The surface that the binder covered on this tick glutathione S-transferase was a largely hydrophobic stretch of helices, bordered by strands near the start of the chain. The 70-residue minibinder laid its second helix across the middle, with its first helix and a strand alongside.

Target sequence: MALKIVMLLLSFRQINPFQKVPTINDSGFILYESVAIAYYLVNKYAPNSELYPKELKKRALVDQALSVVSTHIQPRFSAFSIPSFRTNKKPSAESRKEFEEGVLKAFNHVISDNSTFAVGEEVTLADIRLISLLACVVPLPDLFDPSKYPKVAAYYKRVSAKLPYFEELLRPHIDARNKFWASLE

Starting binder: KLKELAREFGKSFQKALKRILKDLEKGKDGEKFHLVIKLILAIFFMPDTPGYYEFPPDDEEELELEEEEE

A model of the two together, with the target as the first chain:
Amino acid sequence: MALKIVMLLLSFRQINPFQKVPTINDSGFILYESVAIAYYLVNKYAPNSELYPKELKKRALVDQALSVVSTHIQPRFSAFSIPSFRTNKKPSAESRKEFEEGVLKAFNHVISDNSTFAVGEEVTLADIRLISLLACVVPLPDLFDPSKYPKVAAYYKRVSAKLPYFEELLRPHIDARNKFWASLE
Amino acid sequence: KLKELAREFGKSFQKALKRILKDLEKGKDGEKFHLVIKLILAIFFMPDTPGYYEFPPDDEEELELEEEEE
Repeated sequence: MALKIVMLLLSFRQINPFQKVPTINDSGFILYESVAIAYYLVNKYAPNSELYPKELKKRALVDQALSVVSTHIQPRFSAFSIPSFRTNKKPSAESRKEFEEGVLKAFNHVISDNSTFAVGEEVTLADIRLISLLACVVPLPDLFDPSKYPKVAAYYKRVSAKLPYFEELLRPHIDARNKFWASLE
Repeated sequence: KLKELAREFGKSFQKALKRILKDLEKGKDGEKFHLVIKLILAIFFMPDTPGYYEFPPDDEEELELEEEEE
């Protein structure tokens, strides 16, 4: 009767270092890929919500934003950040330039000029995907200058205000990231 | 530093996910929308956690998000 959602972070033998997390197990139904999981959860718990609009063009724009973040922005952020996490050294000037072009300017492009949120006047999966990655960037002075990207800064403020639990959920992780970046030589 | 950060992130993240699922099971219908957003936000944030993929928790604990049984 009550449904179970199991997020399985596989054991060492089951956690393939080249396979993606998270994975869920919903009573024997195994699903991975974070975007696919998000679709599943919206359809299961909020099927008629604005999180994933049914109107064709709005849905297409939500899907586009999700795809751009997953295939373009996220990999470039990882390419920028992971070397510093591994070496404890500041990013090179070349790496910062690639971060600027591939991440910061890309956020500026994906965020709508003509609407409150990424795809109109309501929060969608597009905004949740964007804010989750922006939380690794915007609140970190070593990575982000709000005077250089005022649209991105304003967007971050608008979405986090709409999601008041955002601070409670992510604050410990944001603080740990800020401490890390500030510590690099 | 990376191993220590990955361990702390993994434990904190697992704790947050368990709390969200518990709240989702006990939330009223109006609160389910809010809790679904929290869960999806946490799921999207996980791939951005540094070292999460390379340095899993030492105990190799699995994240299981289950409803409480009677």

All structures and effects on binding described here were computed, not measured.

## Variant 1: the acidic stretch

The binder's glutamate 60 went to alanine and glutamate 61 to aspartate. Loop residue Glu60 had no steady contact, and strand residue Glu61 only grazed target Leu9. The pair was predicted to be neutral and was dropped. The replacements merely brushed target Met7 and Phe12, so there was probably little at stake.

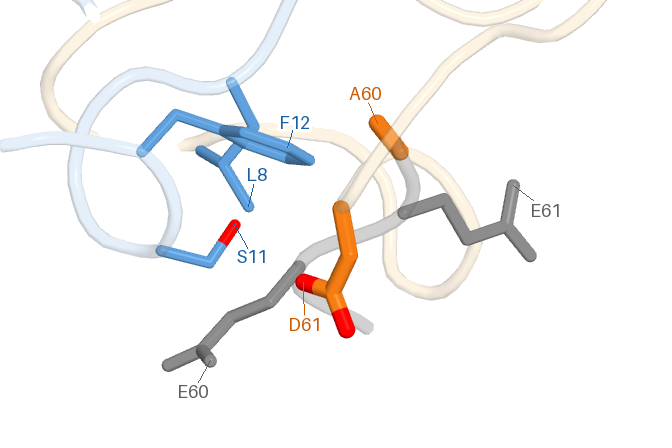
Glutamate 60 to alanine and glutamate 61 to aspartate near target Leu8, Ser11 and Phe12, with old side chains gray, new ones orange and target residues blue. These views use one predicted model apiece and draw its polar contacts as dashes; some don't hold up in repeat predictions, and the text doesn't count them.

## Variant 2: both main helices

Phenylalanine 13 to leucine came with proline 47 to tyrosine. The old residues touched target His173 and Pro22, respectively. This variant was expected to enhance affinity and became the running best. Leu13 kept its partner and Tyr47 reached target Ser34 and Gln74, although binder Asp48 lost its hydrogen bond to Gln74. The larger ring may have filled spare room, but neither substitution was tested alone.

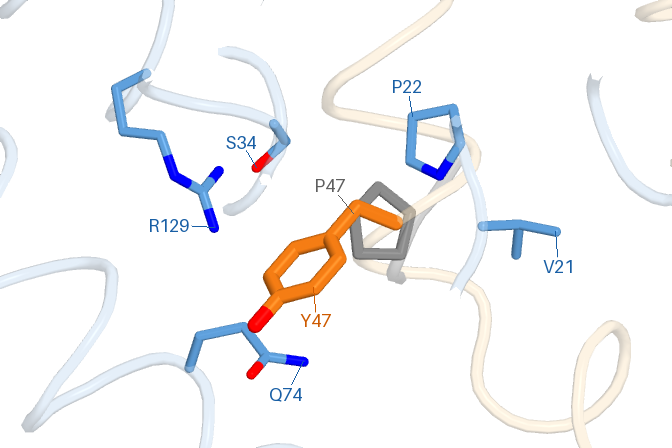
Proline 47 to tyrosine, with target Pro22, Ser34 and Gln74.

## Variant 3: two aromatic residues

Next came phenylalanine 9 to leucine and tyrosine 53 to valine. Phe9, in the first helix, lay against target His173, Ala176 and Arg177, and Tyr53, in the third, against Val21. Predicted binding hardly moved, and the running best stood. Leu9 lost Arg177 and Val53 met target Gln19 instead, suggesting that neither ring was essential.

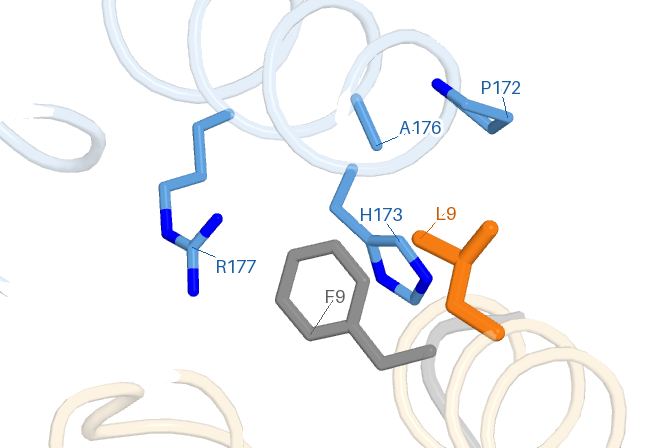
Phenylalanine 9 to leucine, with target His173, Ala176 and Arg177.

## Variant 4: position 9 alone

Phenylalanine 9 to leucine was then made by itself, removing the ring from target His173, Ala176 and Arg177. It was predicted to be neutral and was not kept. Leucine still covered His173 and Ala176, so a smaller hydrophobic side chain apparently sufficed.

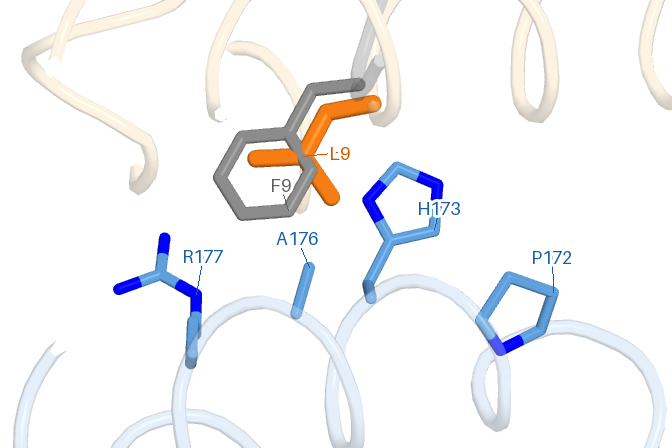
Phenylalanine 9 to leucine, beside target Pro172, His173, Ala176 and Arg177.

## Variant 5: position 45

In the second helix, phenylalanine 45 to glutamine replaced a ring resting on target Cys136, Leu170, His173 and Arg177. Affinity was expected to stay about the same, and phenylalanine remained. Gln45 retained only Leu170 of those partners, with a backbone hydrogen bond to target Ser132. The contacts did not readily explain this tolerance.

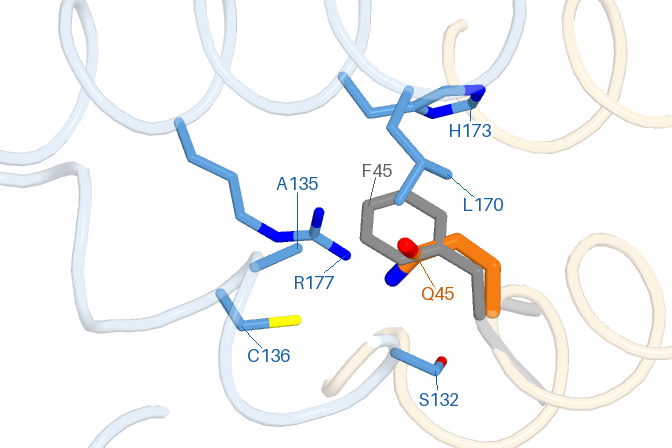
Phenylalanine 45 to glutamine, with target Ser132, Cys136, Leu170 and His173.

## Variant 6: the first helix

Leucine 2 to tyrosine accompanied phenylalanine 9 to leucine. Leu2 touched target Phe85, and Phe9 the patch around target His173. Together they were predicted to strengthen binding, and both entered the running best.

Tyr2 contacted target Phe180 as well as Phe85, Leu9 sat on Pro172 and His173, and binder Tyr52 gained a hydrogen bond to His173. Since Leu9 alone had been neutral, the likely source was tyrosine's wider aromatic contact, though the two may have cooperated.

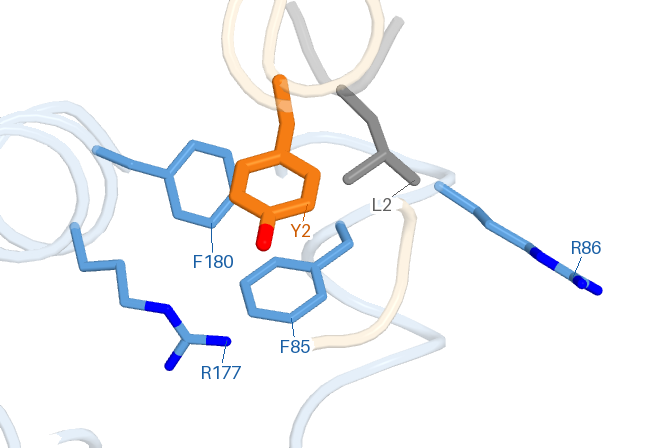
Leucine 2 to tyrosine, with target Phe85 and Phe180.

## Variant 7: position 44

Phenylalanine 44 to valine shortened a second-helix side chain that sat among target Ser34, Val35, Ala38, Ile128 and Arg129. The substitution was predicted to be deleterious and was discarded. Valine reached only target Ser34 and Ile37, and the binder shifted, with Tyr47 losing its packing. The ring had probably anchored the helix by filling a pocket that valine could not.

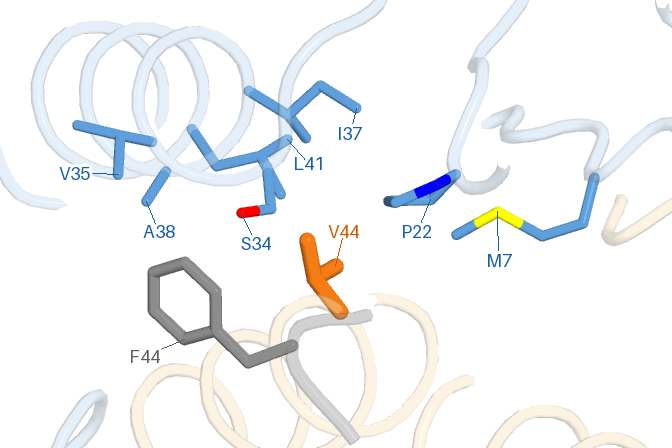
Phenylalanine 44 to valine, with target Ser34, Val35, Ile37 and Ala38.

## Variant 8: second helix and tail

Lysine 38 to arginine was paired with glutamate 68 to glycine. Lys38 leaned on target Tyr165, while Glu68 had no lasting partner. No real change in affinity was expected, and neither was adopted. Arginine, also long and positive, held the same contact, and glycine made none, which plausibly explained the tie.

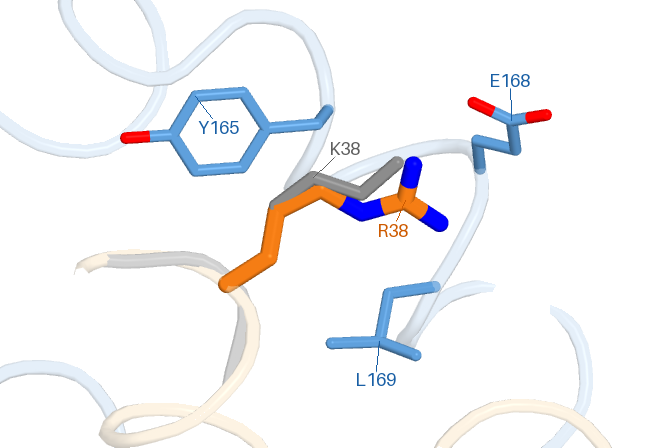
Lysine 38 to arginine, with target Tyr165, Glu168 and Leu169.

## Variant 9: position 37

Isoleucine 37 to glutamate put a charge in the second helix, where the old side chain touched target Leu51, Ile128, Leu163 and Tyr165. It was predicted to strengthen binding and joined the running best.

Glu37 lost Leu163 but kept the others and formed a hydrogen bond with Tyr165. Nearby, binder Ala42 gained contact with target Leu169. Glutamate probably suited this site because its carbon stem could pack while its carboxylate met the tyrosine hydroxyl.

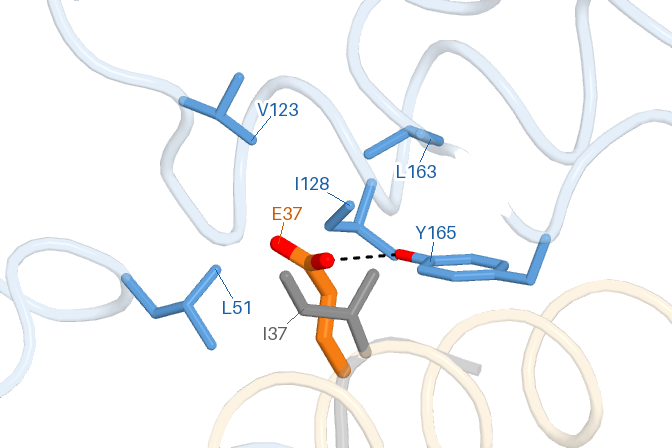
Isoleucine 37 to glutamate, with target Leu51, Ile128, Leu163 and Tyr165.

## Variant 10: second helix and loop

Methionine 46 went to threonine and glutamate 60 to leucine. Met46 rested on target Pro22, while Glu60 had no steady partner. The pair was expected to reduce affinity and was set aside. Thr46 made no stable contact, Leu60 only skimmed target Leu10, and the binder moved. Short, branched threonine, which suits helices poorly, was a plausible but unisolated cause.

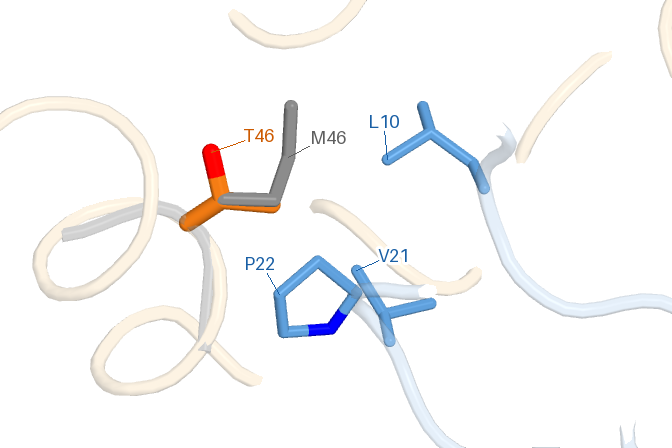
Methionine 46 to threonine, with target Leu10, Val21 and Pro22.

## Variant 11: positions 45 and 67

Phenylalanine 45 to tyrosine came with glutamate 67 to alanine. Phe45 contacted target Ser132, Cys136, Leu170 and His173, and Glu67, in the tail, touched Phe12. The prediction was neutral, leaving the running best unchanged. Both kept their partners, while Tyr45 added a hydrogen bond to target Arg177 and Ala67 a backbone one to Ser11. Such bonds may only have replaced bonds to water.

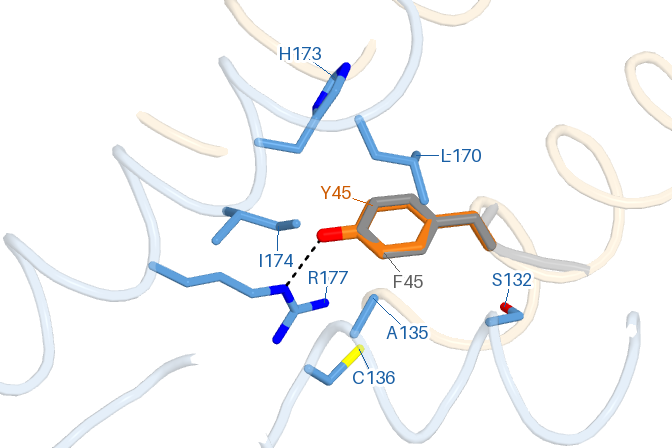
Phenylalanine 45 to tyrosine, with target Cys136, Leu170, His173 and Arg177.

## Variant 12: early in the second helix

Phenylalanine 33 went to glutamine and glutamate 37 to valine. Phe33 covered target Ser49 and Leu51, while Glu37 touched Leu51 and Ile128 and was hydrogen-bonded to Tyr165. Binding was predicted to weaken, so neither was retained. Gln33 met target Ala46 and Leu51, and Val37 kept the packing without the hydrogen bond. That loss fitted glutamate's earlier advantage, but removing the ring could also have contributed.

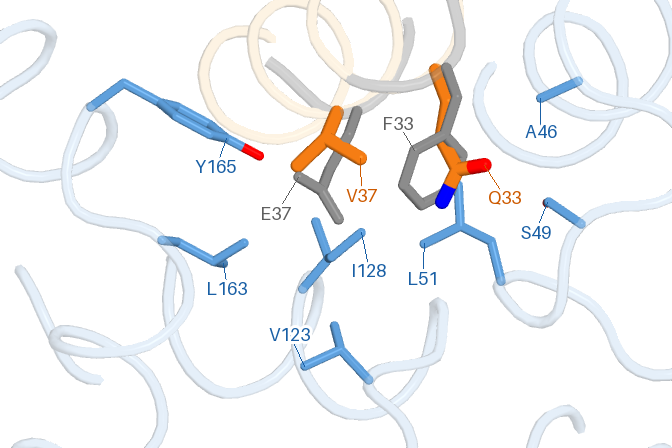
Phenylalanine 33 to glutamine and glutamate 37 to valine, with target Ser49, Leu51 and Tyr165.

## Variant 13: positions 33 and 46

Phenylalanine 33 to tyrosine was combined with methionine 46 to leucine. The old residues touched target Ser49 and Leu51, and target Pro22, respectively. This variant was predicted to be neutral and was not carried forward. Both kept those partners, suggesting that a similar ring at 33 and a comparable hydrophobic group at 46 served equally well.

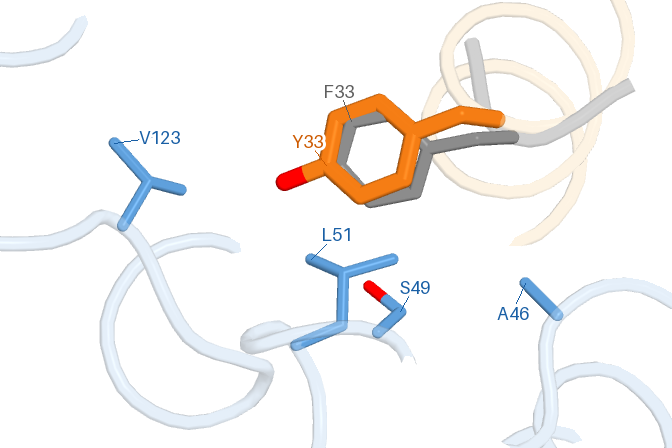
Phenylalanine 33 to tyrosine, with target Ser49 and Leu51.

## Variant 14: second helix and strand

Histidine 34 to phenylalanine came with glutamate 62 to valine. His34 grazed target Tyr165, and Glu62 formed a salt bridge with target Lys20. Affinity was expected to fall, and the running best held. Phe34 met target Pro164, Val62 found no steady partner, and binder Tyr47 lost its hydrogen bonds to the backbone of target Pro22 and Glu33. The missing polar contacts offered a likely reason, without singling out either substitution.

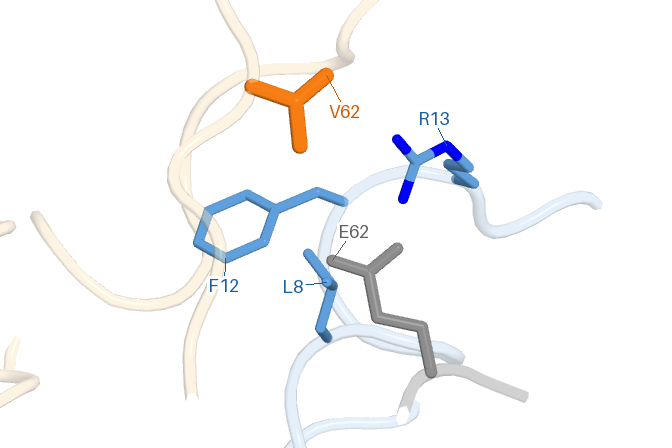
Glutamate 62 to valine, with the old binder laid onto the new pose, near target Leu8, Phe12 and Arg13.

## Variant 15: positions 44 and 48

Phenylalanine 44 went to tryptophan and aspartate 48 to glutamine. Phe44 occupied the pocket by target Ala38 and Ile128. Asp48 made a salt bridge with target Arg129 and hydrogen bonds to Ser132 and the Leu133 backbone. The combination was predicted to be deleterious and was rejected.

Trp44 additionally reached target Leu66 and Leu125, while Gln48 traded aspartate's polar contacts for hydrogen bonds to Gln74 and Arg177. The lost charge pairing, crowding by tryptophan, or both may have outweighed the extra contact.

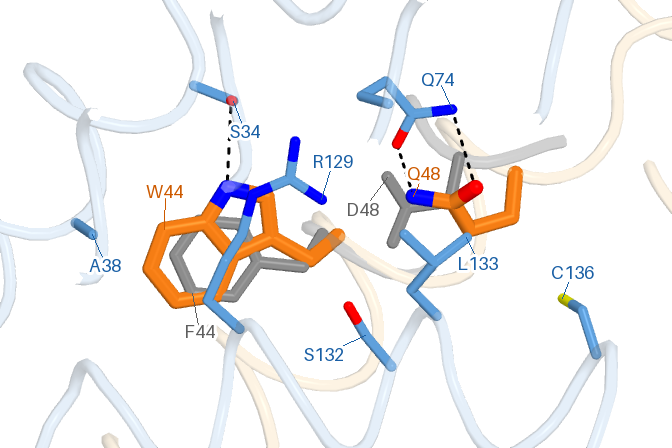
Phenylalanine 44 to tryptophan and aspartate 48 to glutamine, with target Ser34, Gln74, Arg129 and Ser132.

## What the target favored

Variant 9 was the best overall, carrying Tyr2, Leu9, Leu13, Glu37 and Tyr47. It had a confidently modelled interface and was predicted to bind far more strongly than the start.

Final binder: KYKELARELGKSLQKALKRILKDLEKGKDGEKFHLVEKLILAIFFMYDTPGYYEFPPDDEEELELEEEEE

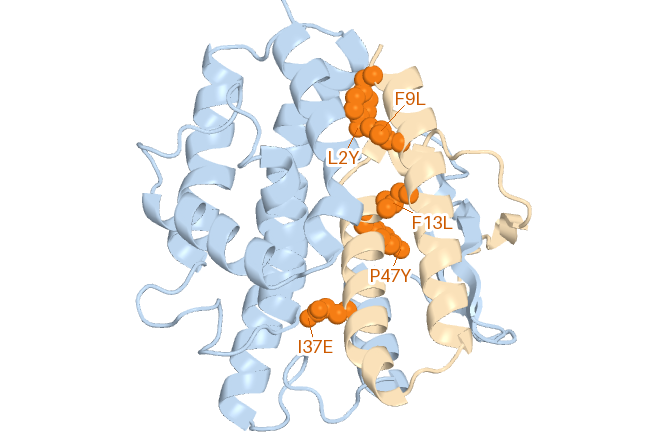
The whole final complex, target pale blue and binder pale orange, with side chains that differ from the start as orange spheres.

The predictions favored a hydrophobic second helix anchored by Phe44, with Ile40 and Leu41 packing alongside, though those two were never varied. They also favored glutamate at binder position 37, bonded to target Tyr165, and, less separably, tyrosines at 2 and 47 that reached further across the target. Positions 9 and 45 tolerated smaller side chains, 33 accepted either phenylalanine or tyrosine, and 46 methionine or leucine.

The clearest thing to avoid was shrinking Phe44. With less certainty, since the substitutions came in pairs, the predictions favored keeping position 46 long enough to reach target Pro22 and preserving the acids at 48 and 62 opposite target Arg129 and Lys20.